An exposed, acid-rich strand poses an awkward chemical problem: its carboxylates and backbone groups are well served by water, and a binder that covers them must supply partners in return. The site considered here, on the ribosomal processing cysteine protease Prp from Treponema sp., was such a surface, and the binder was an antibody Fv. All structures and effects were predicted, and none rests on a binding measurement.

Target sequence: MTAVTLVKAKDGSVLKCKALGHAGFAESGKDIVCSAVTVLMRTAIQVLSDTSGIEFDTDTSTRGLLTFMVETKKSDPILQERISTIGDFLQKGFESLSEEFPENVTFELKLED

Starting Fv: VH: QVQLQESGPGLVKPSETLSLTCTVSGFSVSDYQNHWVRQAPGKGLEWLGVITPREETYYNTPFTSRLTISVDTSKNQFSLKLSSVTAADTAVYYCARSDDQALDHWGQGTLVTVSS VL: EIVLTQSPDFQSVTPKEKVTITCRASQSVLLSLHWYQQKPDQSPKLLIKHASELESGIPSRFSGSGSGTDFTLTINSLEAEDAATYYCQQRLNGPHTFGQGTKLEIK

Here is the predicted structure of the unmutated complex.
């Protein structure tokens, strides 16, 4: 079971995302789902790492954990739209995975002030 | 102009808590990620941790049980507390601001010696 | 933890020469690598961010290149004031790590 939590700000911008589970544990079916979660997370990390004007961190110090966080220092409509689009993409991807593979993925969306 | 300045005791006894404050000016402490970095005499730079505008903290692995970083927005300051210090914690301590993922402004540094 | 290994540890250099310093990451850090200069008894100073972006106010003789695991800092025409210790830093993954440093001294 892989648990994914996506946290968004009120304006829809992604603030952080956490994927926790038995990543790299090889079972048929679970490898496919773990691969899909990993691709979504790593692709978001790559796009965010290439984005100027944000603070961006990841944390992989815990086994089976992949997480990232995003901050902007001030209101910038262009950055907010970009970060919101990344958040929407991740939300739709993880919602689809949890609906198709409910025994393998749980997804929770949290909204923060 | 952006400035950061460390302050605190230069001498701390073993087993006690090292406590430092960074006073910032030219920006609001709540608008940037703010970091602590240290440098033992004759050694390289060691990242200790960060506090974010949302007041979330992330610490370097060896310090997770001993390190607390906090912020006081009304004073435009952020602080470091390192508990249970030993001689290995003797270092120059720097505060630094992060902008666009790089540490673009640093304090002057303050030497803290851990000794009886 | 991502380990950054710089080379060389120490180099004695002549003014006007081209100097290169390398930084190798134990795993990819994409472009999230930054370079700092620290002169004796001074705090570090940001030179280059995101592998190749020169920080405002830094002389154009400094340049950076690389991506992924292999990065280079270049000083095209060394000046006497460039005698310092240089550090690379990665910020892609926590904990954020620095290389061990490269010390340049003037011959």
């Amino acid at each position: 079971m892989t648990a994914v939590t996506l946290v968004k700000a009120k304006d829809g911008s992604v603030l952080k995302c956490k994927a926790l589970g038995h990543a790299g544990f090889a079972e048929s079916g679970k490898d496919i789902v773990c691969s899909a979660v990993t691709v979504l997370m790593r692709t978001a990390i790559q796009v965010l790492s290439d984005t100027s004007g944000i603070e961006f961190d990841t944390d992989t110090s815990t086994r089976g954990l992949l997480t990232f966080m995003v901050e902007t220092k001030k209101s910038d409509p262009i950055l907010q739209e970009r970060i919101s689009t990344i958040g929407d993409f991740l939300q739709k991807g993880f919602e689809s995975l949890s609906e198709e593979f409910p025994e393998n993925v749980t997804f929770e969306l949290k909204l923060e002030d | 102009q952006v400035q950061l300045q460390e302050s605190g005791p230069g001498l701390v006894k073993p087993s006690e808590t090292l406590s430092l404050t960074c006073t910032v000016s030219g920006f609001s402490v709540s608008d940037y990620q703010n970091h602590w970095v240290r440098q033992a005499p004759g050694k390289g730079l060691e990242w200790l941790g960060v506090i974010t505008p949302r007041e979330e903290t992330y610490y370097n692995t060896p310090f997770t049980s001993r390190l607390t970083i906090s912020v006081d927005t009304s004073k435009n300051q952020f602080s470091l507390k390192l508990s249970s210090v030993t001689a290995a914690d003797t270092a120059v301590y720097y505060c630094a601001r992060s902008d666009d993922q790089a540490l673009d402004h640093w304090g002057q540094g303050t030497l803290v010696t851990v000794s009886s | 933890e991502i380990v950054l290994t710089q080379s060389p540890d120490f180099q004695s250099v002549t003014p006007k020469e081209k100097v290169t310093i390398t930084c190798r990451a134990s795993q990819s850090v994409l472009l999230s690598l930054h370079w700092y200069q620290q002169k004796p008894d001074q705090s570090p100073k940001l030179l280059i961010k995101h592998a190749s972006e020169l920080e405002s106010g830094i002389p154009s003789r400094f340049s950076g290149s690389g991506s992924g695991t292999d990065f280079t800092l270049t000083i095209n025409s060394l000046e006497a004031e460039d005698a310092a210790t240089y550090y690379c830093q990665q910020r892609l993954n926590g904990p954020h790590t620095f290389g061990q440093g490269t010390k340049l001294e003037i011959k």

The prefixes H: and L: mark heavy- and light-chain residues, numbered sequentially along each chain; target residues carry no prefix. Initially, CDR-H3 and CDR-L3 engaged the strand from Glu55 to Thr58, while CDR-H1 and CDR-H2 reached Glu71 and its surroundings. Each swap was made on, and compared with, the incumbent, the best design so far.

## Trial 1: L:Ser32Val

L:Ser32Val improved predicted binding and was carried forward. The CDR-L1 serine had lacked a stable partner, and valine only grazed the helical Ser49. Elsewhere, H:Gln101 gained packing against Glu55 and a hydrogen bond to the Phe56 backbone, so the benefit may have been partly indirect.

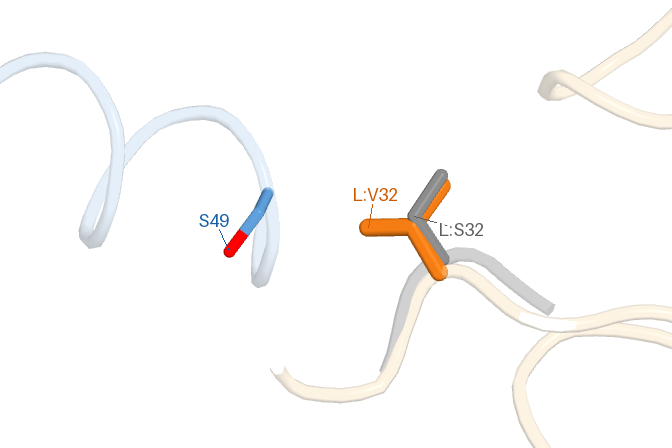
L:Ser32Val near Ser49, with the old side chain in gray, the new one in orange and the target in blue. Dashes in these pictures mark polar contacts in a single prediction; the text counts only contacts that most of the models share.

## Trial 2: L:Val32Thr

With L:Val32Thr, predicted affinity was lower, and valine stayed. Threonine, similar in shape, actually rested more fully against Ser49. Since valine outperformed both serine and threonine, the position appeared to prefer a side chain without a hydroxyl.

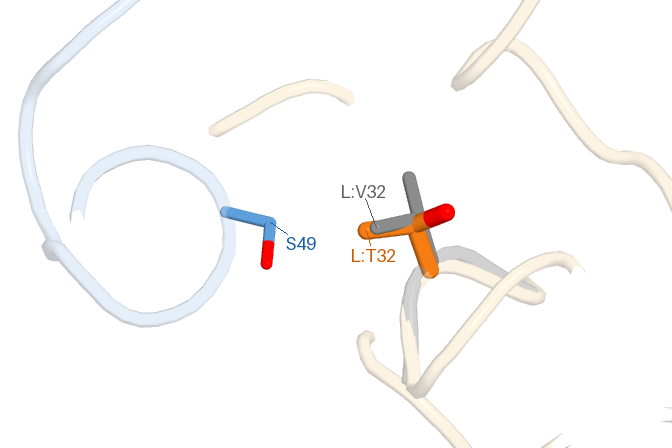
L:Val32Thr beside Ser49.

## Trial 3: H:Tyr32Val

The H:Tyr32Val variant was expected to be a far weaker binder. The CDR-H1 tyrosine had lain against Lys73, whereas the variant could not be placed reliably on the target. Valine was probably too short to replace the ring's contact with the lysine.

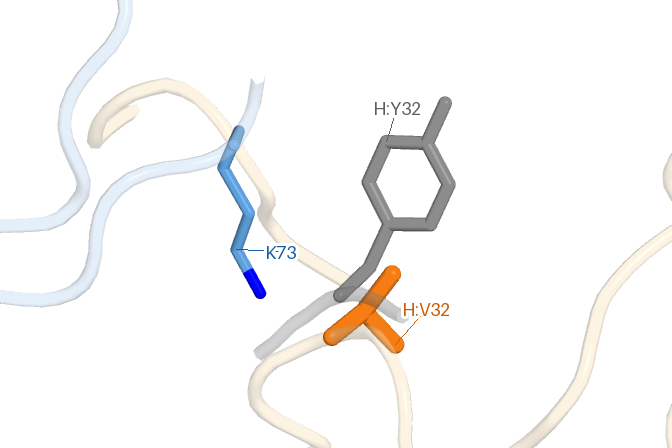
H:Tyr32Val with the target's Lys73.

## Trial 4: L:Arg91Trp

L:Arg91Trp sharply reduced predicted binding. Arginine in CDR-L3 had formed salt bridges with Glu55 and Asp57, and no dependable complex emerged with tryptophan. A bulky neutral ring presumably left these carboxylates without their countercharge.

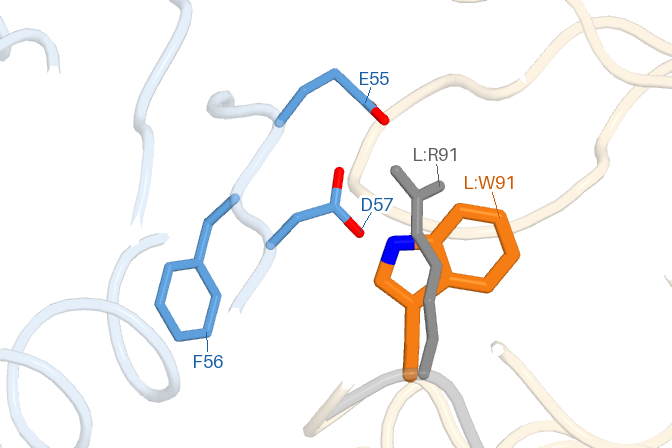
L:Arg91Trp superimposed on the incumbent's pose, with Glu55, Phe56 and Asp57.

## Trial 5: L:Asn93Asp

By the model, L:Asn93Asp made the Fv much less likely to bind. Asparagine had hydrogen-bonded to Thr58; the variant's binding geometry was uncertain. Aspartate lacks the amide's hydrogen-bond donor, and its charge may have been repelled by the nearby Asp59.

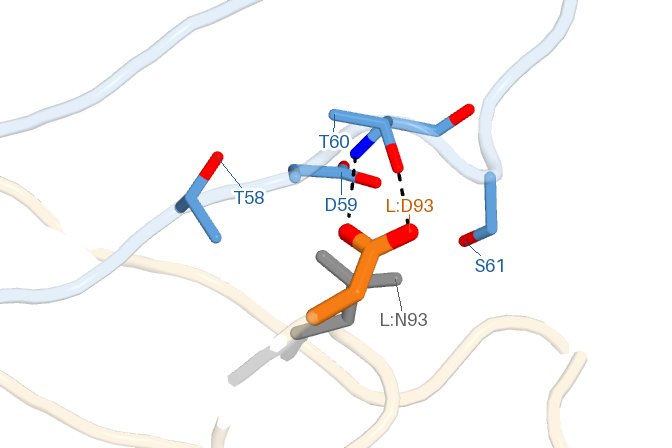
L:Asn93Asp alongside Thr58, Asp59, Thr60 and Ser61.

## Trial 6: H:Ser98Lys

Predicted affinity was far lower after H:Ser98Lys. The CDR-H3 serine had hydrogen-bonded to Glu55, and although lysine offered a complementary charge, it yielded no convincing arrangement of the complex. There may have been too little room for so long a side chain.

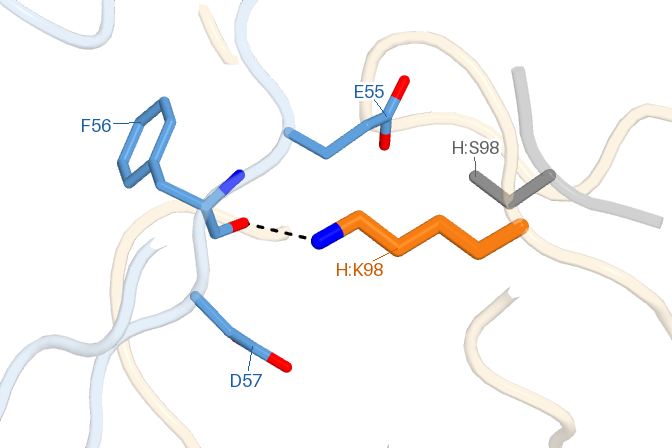
H:Ser98Lys with Glu55, Phe56 and Asp57.

## Trial 7: H:Pro53Met

H:Pro53Met was predicted to bind better and became the incumbent. Methionine kept proline's packing against Glu71 and added a hydrogen bond to it from the CDR-H2 backbone, plausibly through the amide hydrogen that proline lacks. H:Arg54 gained its own backbone bond to Glu71 and contact with Leu15, and H:Tyr32 a hydrogen bond to Lys73, although H:Thr52 ceased to pack against Glu71.

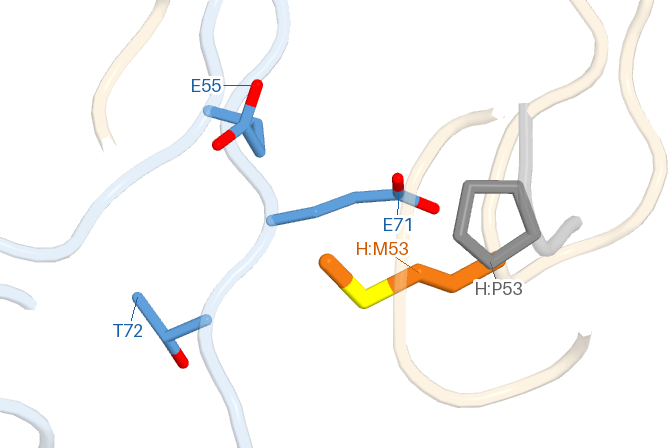
H:Pro53Met among Glu55, Glu71 and Thr72.

## Trial 8: L:Gly94Leu

L:Gly94Leu greatly improved predicted binding and was retained. Glycine's main-chain hydrogen bond with the Thr58 backbone survived, while leucine added packing against Asp57 and Asp59, and L:Asn93 gained a bond to the Thr58 backbone. The new side chain probably covered more of the strand while steadying a flexible loop.

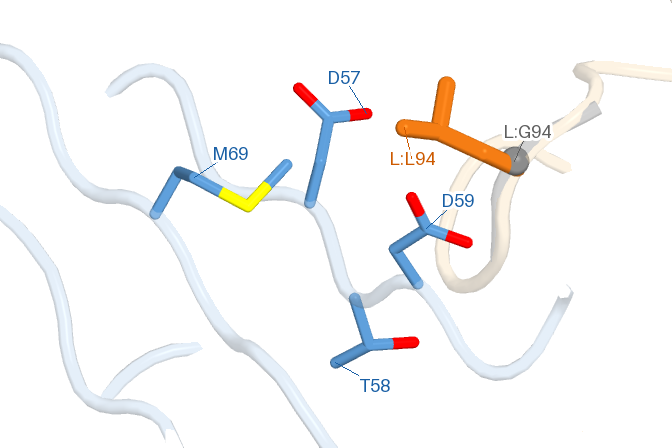
L:Gly94Leu with Asp57, Thr58, Asp59 and Met69.

## Trial 9: H:Tyr32Trp

H:Tyr32Trp was predicted to bind far worse. Tyrosine by now both packed against Lys73 and hydrogen-bonded to it, whereas tryptophan gave no trustworthy placement. With both smaller and larger replacements disfavored, tyrosine's particular shape, and perhaps its hydroxyl, seemed to matter.

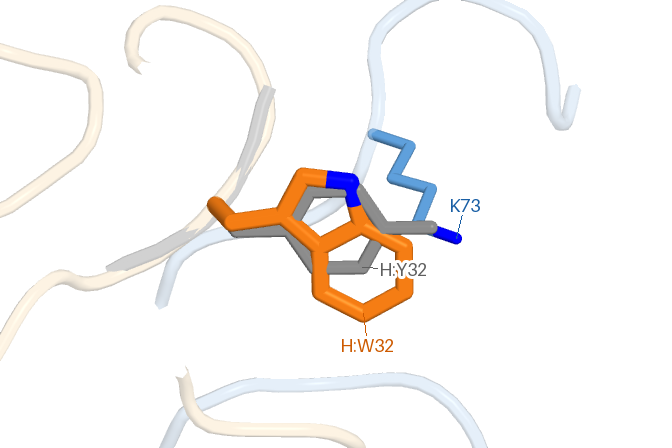
H:Tyr32Trp overlaid on the incumbent's pose, beside Lys73.

## Trial 10: H:Gln33Ser

Predicted binding was essentially unchanged by H:Gln33Ser, so the incumbent stood. Serine still touched Glu55 but lost glutamine's hydrogen bond to Glu71, and the salt bridge from H:Glu56 to Lys16 also disappeared. New packing, of H:Thr52 against Glu71 and of H:Met53 against Glu55 and Thr72, may have compensated.

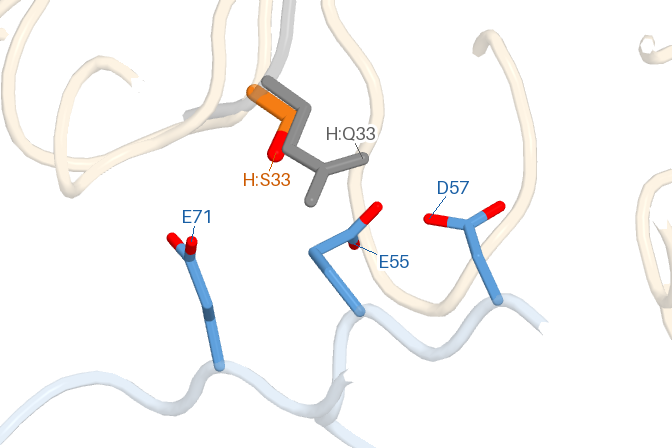
H:Gln33Ser near Glu55, Asp57 and Glu71.

## Trial 11: H:Ser98Tyr

H:Ser98Tyr lowered predicted affinity. Serine's hydrogen bond to Glu55 gave way to a glancing contact, although H:Met53 picked up packing against Thr72. Together with the lysine result, this suggested that a small polar residue fitted best here.

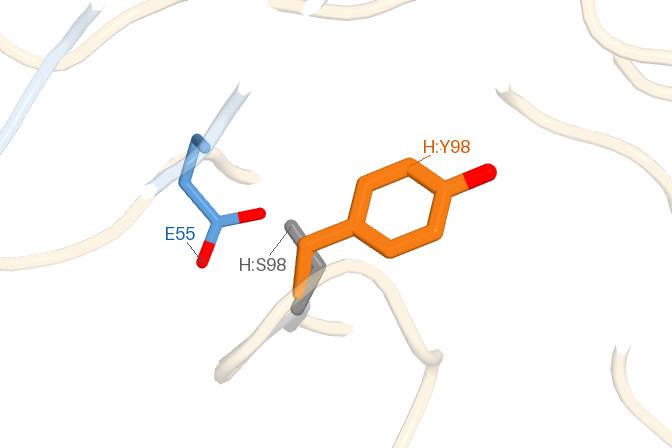
H:Ser98Tyr next to Glu55.

## Trial 12: H:Glu56Asp

H:Glu56Asp left predicted affinity about level and was not adopted. Glutamate had paired with Lys16, whereas the shorter aspartate made no lasting target contact. That salt bridge apparently contributed little, as is common for ion pairs competing with water.

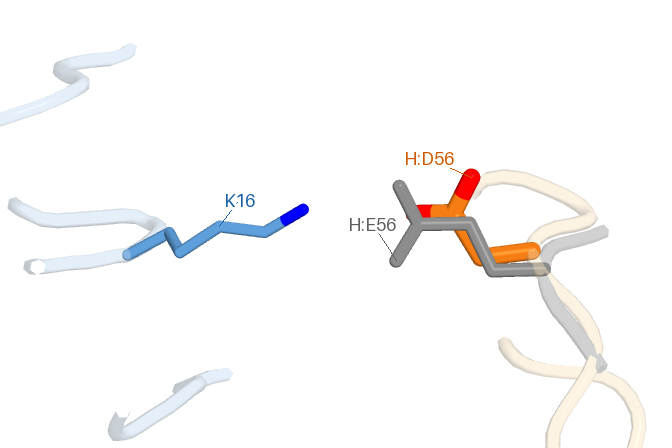
H:Glu56Asp and the target's Lys16.

## Trial 13: H:Arg54Asn

H:Arg54Asn was expected to give a weaker binder. Asparagine preserved the backbone bond to Glu71 and also bonded to it through its side chain, but surrendered arginine's salt bridge with Glu112, packing against Leu15 and bond to the Asp113 backbone. L:Asn93 also lost its bond to the Thr58 backbone. Arginine's reach and charge probably both counted.

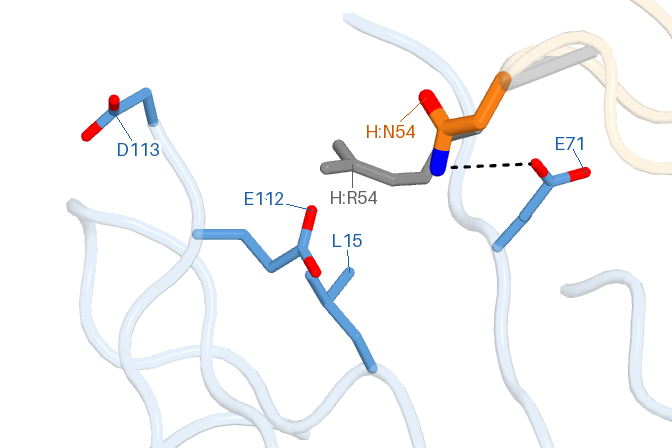
H:Arg54Asn with Leu15, Glu71, Glu112 and Asp113.

## Trial 14: L:Asn93Thr

The L:Asn93Thr variant was predicted to bind about as well as the incumbent, which remained. Threonine kept a hydrogen bond to Thr58 but not those to Thr60 or the Thr58 backbone. Set against the aspartate result, on an earlier incumbent, this suggested that a neutral hydrogen-bonding group sufficed.

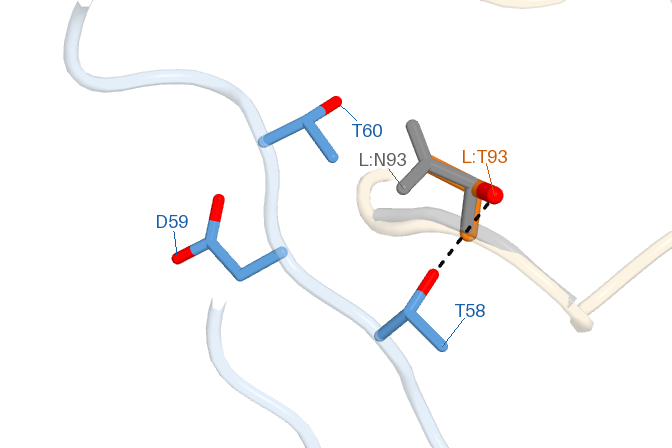
L:Asn93Thr beside Thr58, Asp59 and Thr60.

## Trial 15: H:Gln33Tyr

H:Gln33Tyr made no appreciable difference to predicted binding and was set aside. Tyrosine reproduced glutamine's contact with Glu55 and hydrogen bond to Glu71, and also leaned on the latter. H:Arg54 traded its backbone bond to Glu71 for packing, and H:Met53 reached Thr72. The position seemed to accept polar residues of very different sizes.

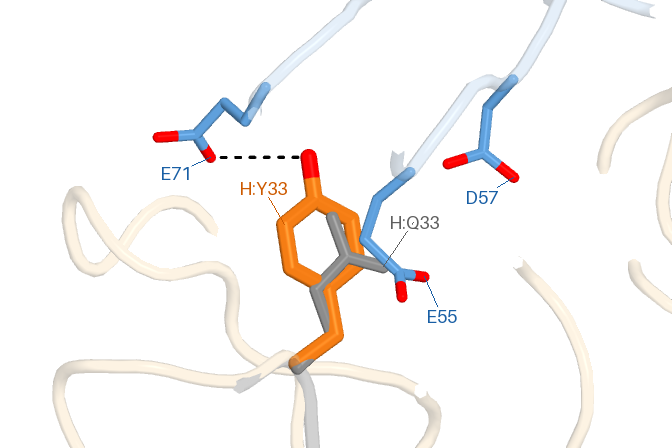
H:Gln33Tyr among Glu55, Asp57 and Glu71.

## Trial 16: H:Tyr58Leu

After H:Tyr58Leu, predicted affinity was much the same, and tyrosine was kept. Either side chain rested on Met69, suggesting that this hydrophobic contact needed no aromatic ring. H:Asp100 gained packing against Ser52 and Gly53, while H:Glu56 again parted from Lys16.

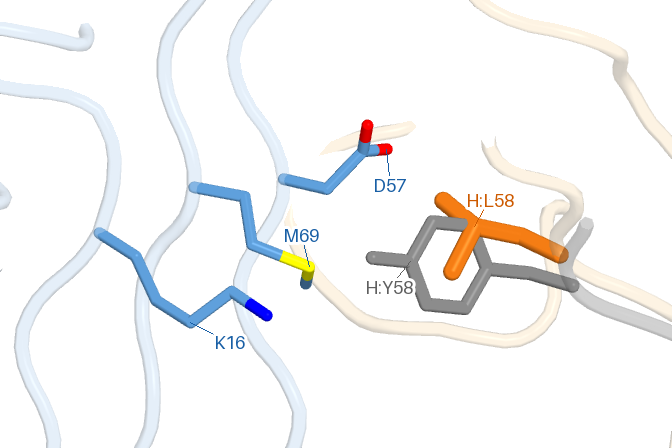
H:Tyr58Leu with Lys16, Asp57 and Met69.

## Trial 17: H:Gln101Leu

H:Gln101Leu made binding less likely, by the model. Leucine retained the backbone bond to Glu55 and packed against Glu55 and Phe56, but could not make glutamine's side-chain bond to the Phe56 backbone. H:Met53 packed more widely, while H:Arg54 lost Leu15 and L:Asn93 its bond to the Thr58 backbone. The extra packing apparently did not repay these losses.

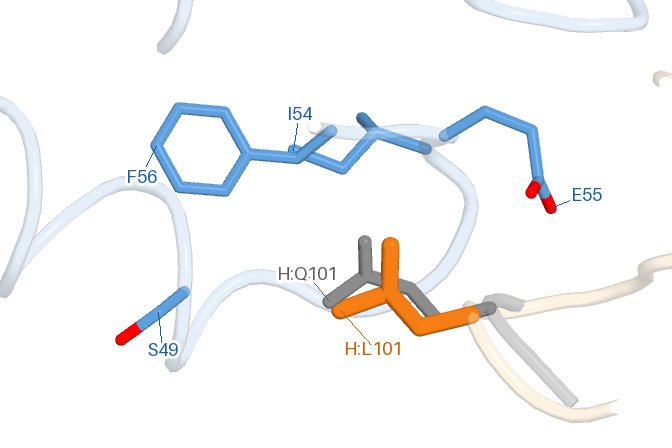
H:Gln101Leu near Ser49, Ile54, Glu55 and Phe56.

## The resulting design

The best design combined L:Ser32Val, H:Pro53Met and L:Gly94Leu. Its interface was modelled with confidence, and it was expected to be a far stronger binder than the starting Fv.

Final Fv: VH: QVQLQESGPGLVKPSETLSLTCTVSGFSVSDYQNHWVRQAPGKGLEWLGVITMREETYYNTPFTSRLTISVDTSKNQFSLKLSSVTAADTAVYYCARSDDQALDHWGQGTLVTVSS VL: EIVLTQSPDFQSVTPKEKVTITCRASQSVLLVLHWYQQKPDQSPKLLIKHASELESGIPSRFSGSGSGTDFTLTINSLEAEDAATYYCQQRLNLPHTFGQGTKLEIK

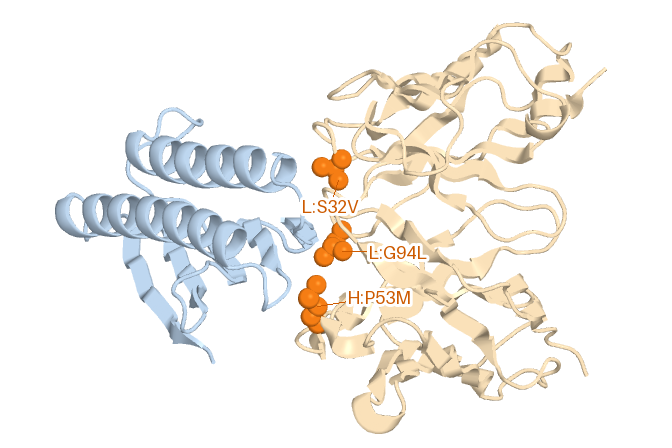
The final complex, with the target in pale blue, the binder in pale orange and the side chains that differ from the start as orange spheres.

The predictions favored a binder that hydrogen-bonded along the strand from Glu55 to Thr58, with L:Arg91 countering its acids, a small serine at H:98, an amide at H:101 and a neutral polar residue at L:93. They rewarded nonpolar side chains around this network: above all leucine at L:94, along with valine at L:32 and methionine at H:53, where the backbone could then bond to Glu71. On the flank, they preferred H:Tyr32 against Lys73 and H:Arg54 reaching Glu112, whereas H:33, H:56 and H:58 tolerated the swaps tried. They argued against bulk at H:98, negative charge at L:93, replacing H:Tyr32 or either arginine, and trading the hydrogen bond of H:Gln101 for hydrophobic contact.